Biochemist: The target is an Ecp2 effector protein domain-containing protein from an unclassified Pseudogymnoascus.

Target sequence, possibly one domain of the protein: MLYSTLSSLLFAAIASGAAISVPEGTLESKRDGFVGCYNVHNNPDWMKKSEFTRGIDTICDGWRNIVLTPGQVLSRSLPGFVLEDNRDAFFVGSYRNTGAFDHTFDYDYCRQKMGTIRESCSGAHDDTYGGEWHDTVYVTADTNAA

Starting minibinder: MIIIVKTQKVRVYVDTPKYNPDKEYIAKLLTLKDGDQERHRLYVEDENGEPVPLTDPVRSLKVYDEDGNPVEVDLLSN

Structural biologist: All structures here are computed rather than measured, so every effect on binding is a prediction.

Biochemist: After L61→Q in the binder, does binding go down?

Structural biologist: Yes, predicted binding goes down sharply. In the parent, meaning the best design so far, L61 on strand 5 rests against target S77 and hydrogen-bonds through its backbone to target S77 and N144. The mutant has no reliable placement on the target. Glutamine has the same backbone groups, so I infer that leucine's nonpolar side chain helps seat the strand.

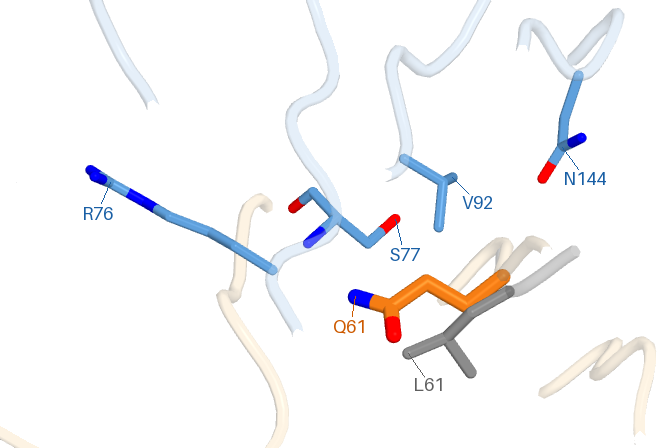
L61→Q overlaid on the parent's pose, with the old side chain gray, the new one orange, and target R76, S77, V92 and N144 blue. Only one of the repeated predictions is pictured each time, with dashes for its possible hydrogen bonds; a bond that most other predictions lack is treated as absent in the text.

Biochemist: Tell me what P70→I does to the interaction.

Structural biologist: It greatly loosens the modelled interaction. Binder P70 sits in a loop against target P79 and F90, and with isoleucine no dependable complex emerges. Both side chains are nonpolar, so proline's ring shape or its restraint on the backbone may be what counts.

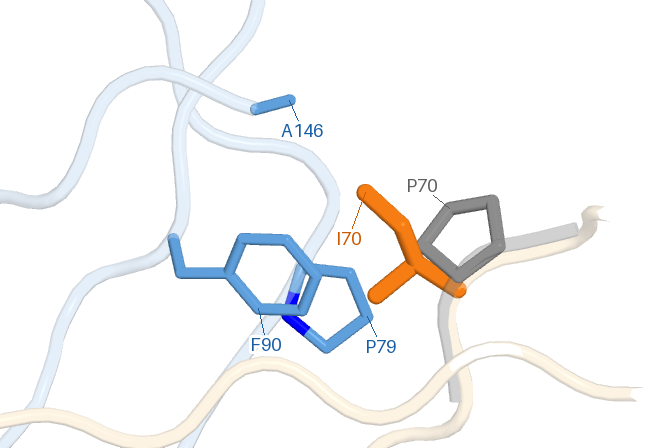
P70→I overlaid on the parent's pose, beside target P79, F90 and A146.

Biochemist: Is the mutant with R39→S, L61→N and L76→R worse at binding than the parent?

Structural biologist: Yes, it is predicted to be far worse. In the parent, R39 on strand 3 touches target I66, L61 meets target S77, and L76 on strand 6 lies against target Q72 and L74. The mutant's position is uncertain. Making both leucines polar could cost packing, but I cannot single out one substitution.

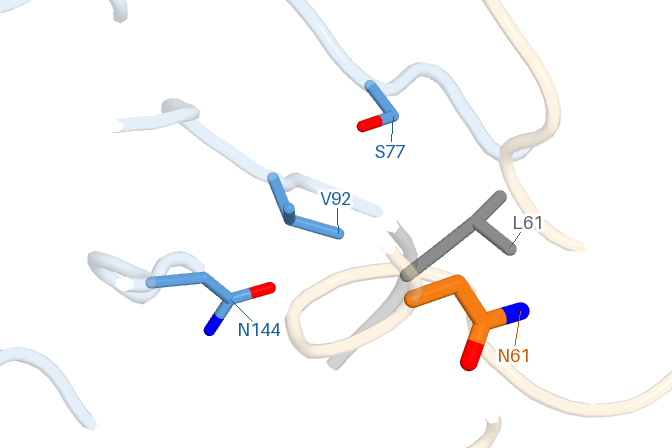
L61→N overlaid on the parent's pose, near target S77, V92 and N144.

Biochemist: So if I introduce P70→T, does binding go down?

Structural biologist: Yes, it drops steeply in the prediction. Proline's contacts with target P79 and F90 give way to no clear binding arrangement. A small polar residue fails as the larger nonpolar isoleucine does, which again suggests a need for the ring.

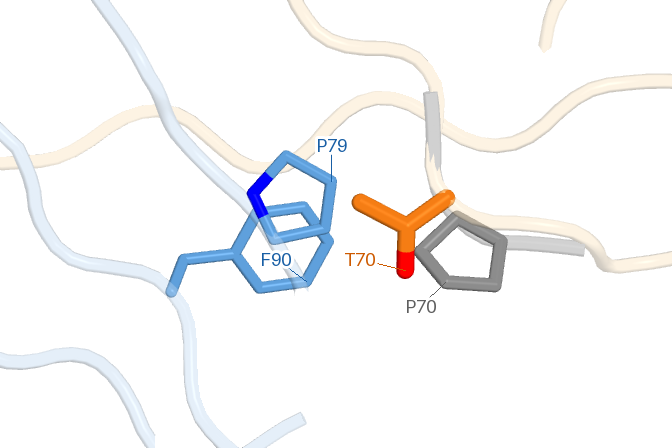
P70→T overlaid on the parent's pose, beside target P79 and F90.

Biochemist: In which direction does Y64→E push binding?

Structural biologist: Far downward, as computed. Binder Y64, on strand 5, leans on target F90, whereas the mutant cannot be placed with confidence. Glutamate trades an aromatic ring for a charge that prefers water, probably a poor match for phenylalanine.

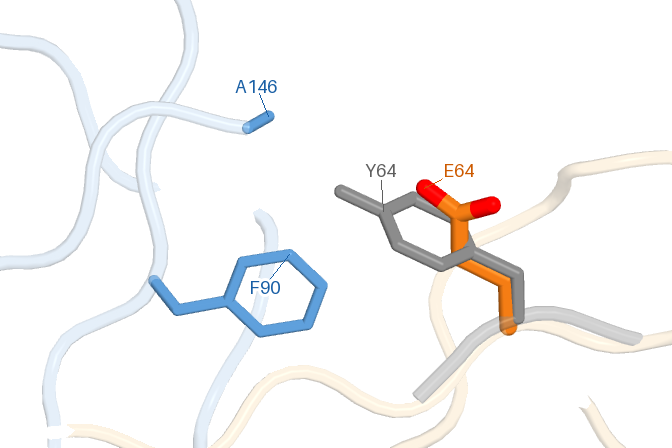
Y64→E overlaid on the parent's pose, with target F90 and A146.

Biochemist: After R39→N, S60→D and L76→K together, does binding fall?

Structural biologist: Yes, predicted binding falls a long way. The parent's R39 touches target I66, its S60 on strand 5 hydrogen-bonds to target N144, and its L76 meets target Q72 and L74. Lysine may suit that leucine neighbour poorly, but with simultaneous changes and no trustworthy complex, the cause stays open.

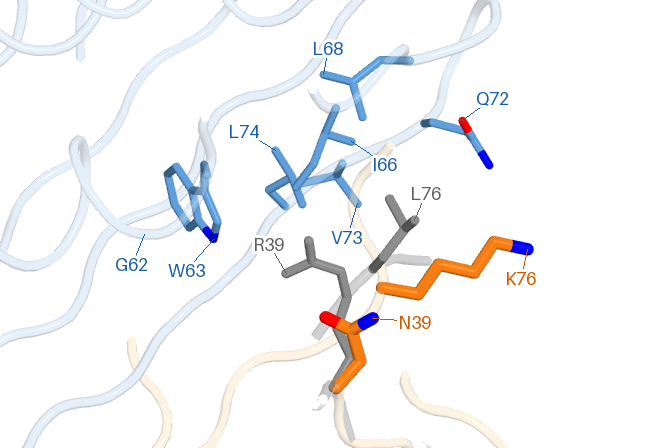
L76→K and R39→N overlaid on the parent's pose, with target residues including W63, I66, Q72 and L74.

Biochemist: What does R39→F do to the interaction?

Structural biologist: It tightens the predicted interaction, and this mutant becomes the parent. Arginine touches target I66, yet phenylalanine makes no consistent contact with the target, so the contacts do not explain the gain.

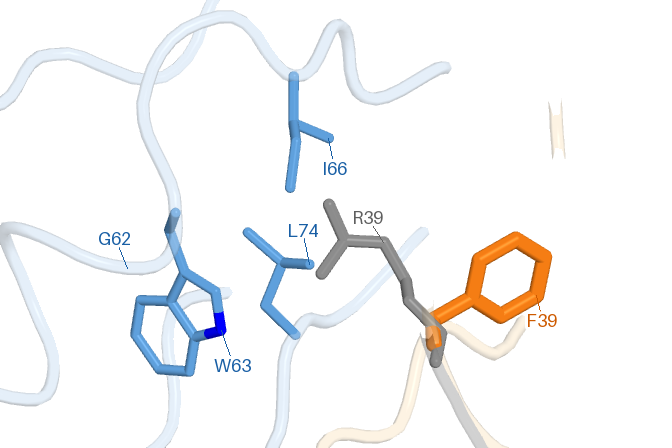
R39→F, with target G62, W63, I66 and L74.

Biochemist: Is the P57→L mutant worse at binding than this new parent?

Structural biologist: Yes, far worse in the prediction. Binder P57 is a loop residue lying against target V73 and R96, and leucine leaves the binding arrangement unresolved. Its branched, nonpolar bulk may fit badly on this partly polar surface.

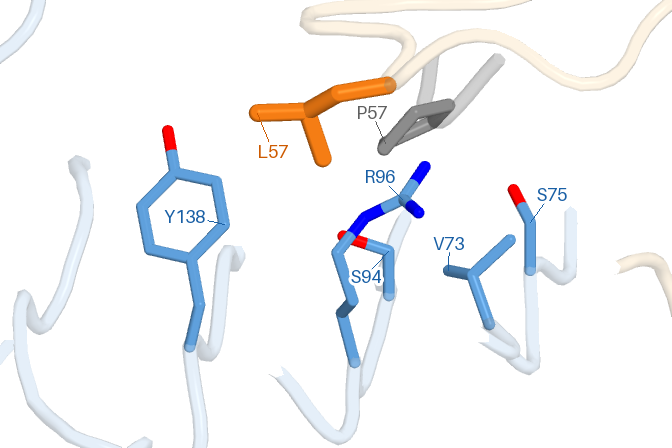
P57→L, with target V73, S75, S94, R96 and Y138.

Biochemist: If I introduce P70→W, does binding drop?

Structural biologist: Yes, it is expected to drop heavily. Tryptophan could in principle stack on target P79 and F90, where proline sits, but it yields no convincing complex. Aliphatic, polar and aromatic replacements all fare badly, suggesting that the loop depends on proline's geometry.

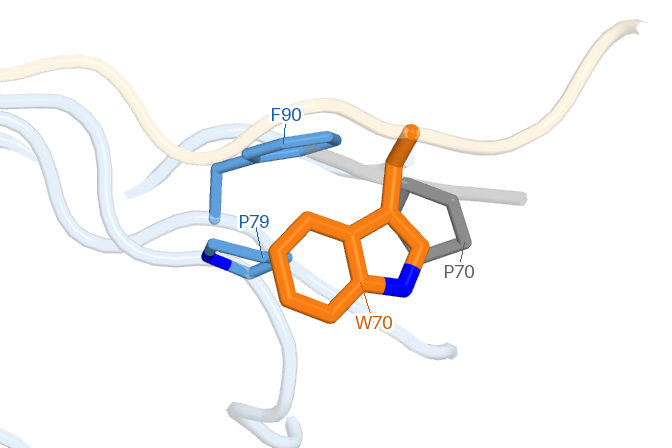
P70→W, beside target P79 and F90.

Biochemist: Which way does V71→A push binding?

Structural biologist: Strongly downward in the model. Binder V71, in the same loop, only grazes target S77, P79 and F90, yet the alanine mutant has no settled placement. Such light contacts do not account for the loss; perhaps valine supports the loop's shape.

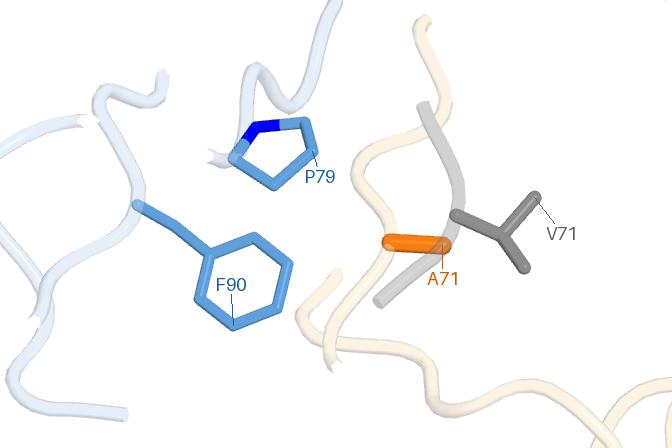
V71→A overlaid on the parent's pose, near target P79 and F90.

Biochemist: After P57→Q, K62→R and E72→D, does binding go down?

Structural biologist: No, predicted binding goes up instead, and all three carry forward. Binder Q57 keeps proline's contacts with target V73 and R96, adds packing against S94 and Y138, and hydrogen-bonds to S94 and the Y138 backbone. On binder strand 5, R62 still meets target F90 and N144 but gives up lysine's contact with A146 and its bond to the A145 backbone. In the binder's loop, D72 keeps the salt bridge to target R76 and the contact with P79, while losing L78.

Glutamine's amide offers hydrogen bonds that proline and leucine side chains cannot, but the gain belongs to the set, since none is tested alone.

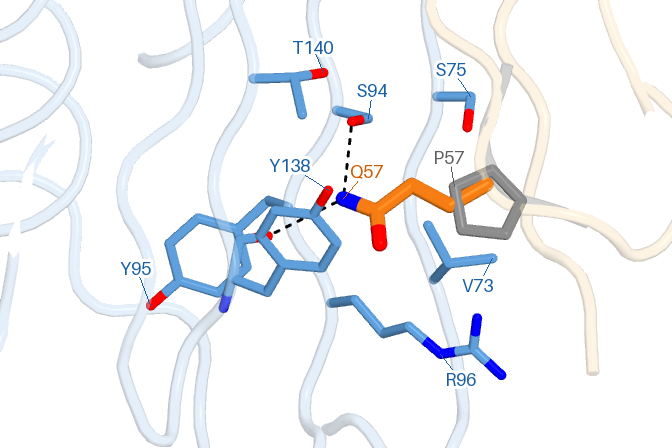
P57→Q, with target residues including V73, S94, R96 and Y138.

Biochemist: Tell me what Q37→R does to the interaction.

Structural biologist: It tightens the modelled interaction and joins the parent. On binder strand 3, glutamine only brushes target G62, R64 and I66. Arginine hydrogen-bonds to the G62 backbone and lies against I66, plausibly thanks to its longer reach. Elsewhere, binder S77 gains hydrogen bonds to target Q72 and the backbone of target V73.

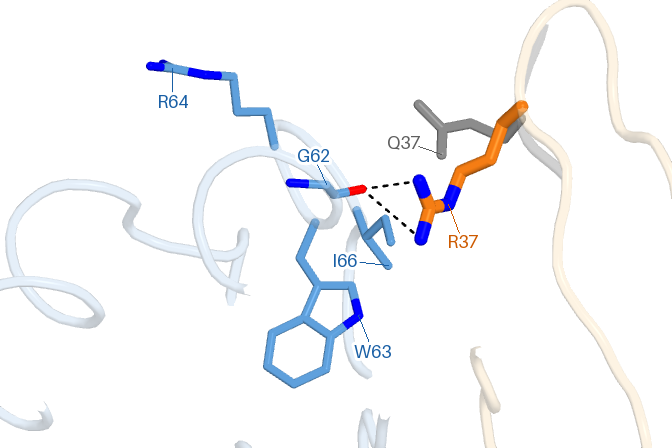
Q37→R, with target G62, W63, R64 and I66.

Biochemist: Does the R62→E mutant bind worse than the parent?

Structural biologist: Yes, it is predicted to bind worse. Glutamate keeps arginine's contact with target F90 but loses N144, and binder S77 loses its newly gained hydrogen bonds. Since lysine and arginine both reach target N144, a long, positive side chain seems to suit this position.

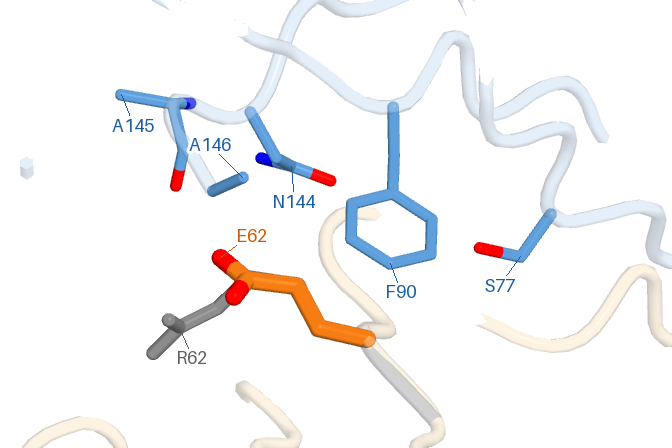
R62→E, with target S77, F90, N144, A145 and A146.

Biochemist: So if I introduce Q57→P, R62→K and D72→E, does binding go down?

Structural biologist: Yes, computed binding drops. These restore the starting residues while keeping binder R37 and F39. Lysine regains its bond to the target A145 backbone and glutamate its contact with target L78, but proline loses the packing on target S94 and the hydrogen bonds to S94 and Y138. The recovered contacts apparently do not compensate, though again only the set is compared.

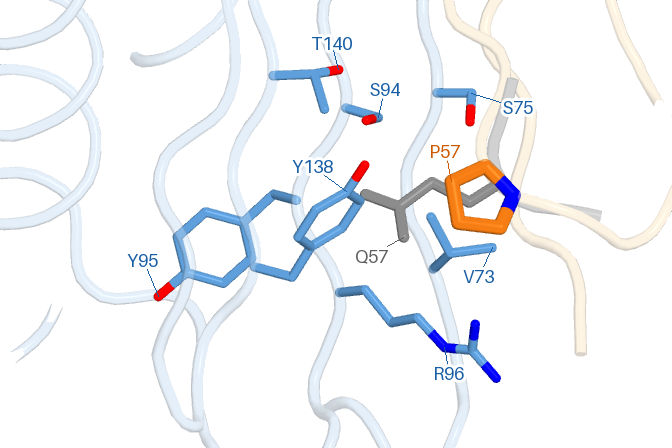
Q57→P, with target residues including V73, S94, R96 and Y138.

Biochemist: In which direction does V58→P push binding?

Structural biologist: Downward, by prediction. Binder V58, in a loop, skims target S75, V92, S94 and T140. Proline settles against S75, and binder L76 picks up target Q72. However, binder R59 switches its salt bridge from target D142 to E132, and binder S77 loses its added hydrogen bonds. Proline's rigidity may redirect the loop at its neighbour's expense.

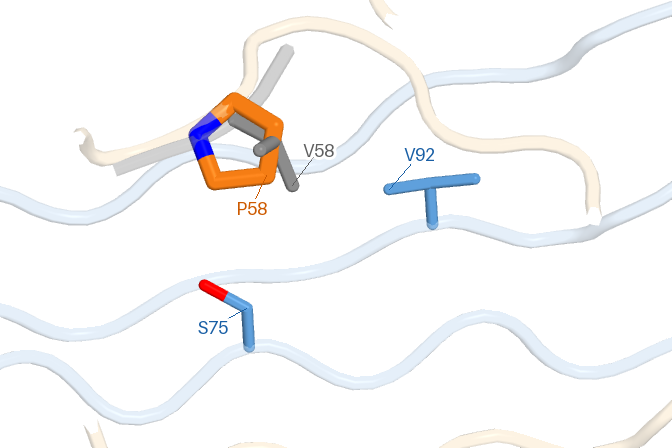
V58→P, beside target S75 and V92.

Biochemist: After L61→A, does binding fall?

Structural biologist: Yes, predicted binding falls greatly. Alanine keeps the backbone hydrogen bond to target S77 but loses leucine's packing there and the bond to target N144. The binder shifts, its R59 loses the salt bridge to target D142, and its S77 loses the added bonds. Alongside the glutamine and asparagine mutants, this suggests that position 61 needs both bulk and nonpolar character.

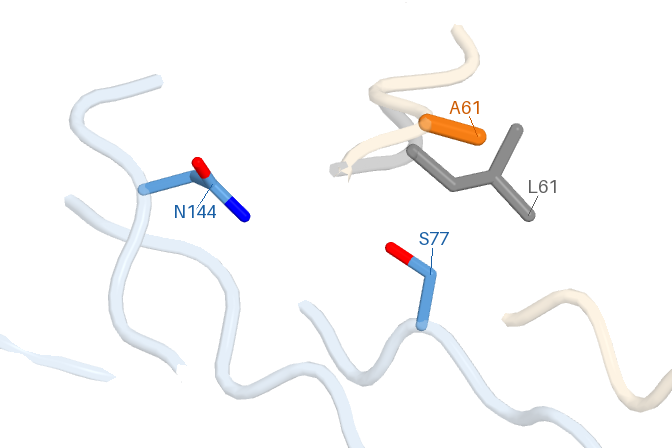
L61→A, with target S77 and N144.

Biochemist: Which design is best overall?

Structural biologist: The one carrying Q37→R, R39→F, P57→Q, K62→R and E72→D. It is predicted to bind far better than the starting design, with a confidently modelled interface.

Its sequence: MIIIVKTQKVRVYVDTPKYNPDKEYIAKLLTLKDGDREFHRLYVEDENGEPVPLTDQVRSLRVYDEDGNPVDVDLLSN

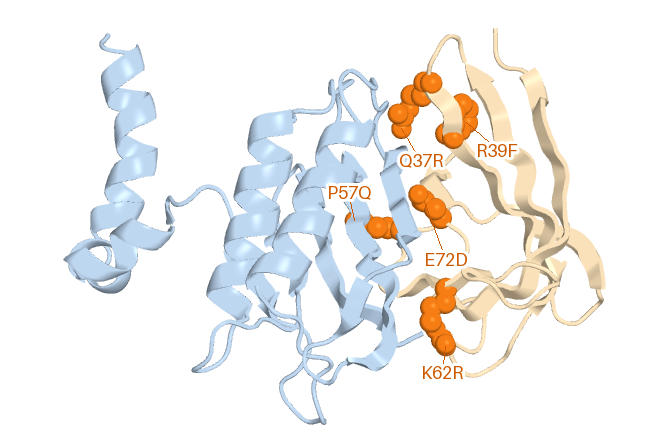
The final complex, with the target pale blue, the binder pale orange, and side chains that differ from the start as orange spheres.

Biochemist: What does this target want from a binder?

Structural biologist: The predictions favor strand pairing, with binder V73 and L75 and the nearby S77 bonding backbone to backbone with target S77, S75 and V73, respectively. Beside that pairing they favor a bulky, nonpolar leucine at binder position 61, an aromatic tyrosine at 64 and proline at 70 against target F90, and valine at 71.

Around this core, the favored design has a long arginine at 37 reaching the target G62 backbone, and phenylalanine at 39 for reasons the contacts leave unclear. A hydrogen-bonding glutamine at 57, arginine at 62 and aspartate at 72 are favored as a group. Salt bridges link binder R59 to target D142 and binder D72 to target R76.

The predictions argue against shrinking binder L61 or making it polar, replacing P70, trimming V71, or placing glutamate at 62 or 64, leucine at 57 or proline at 58.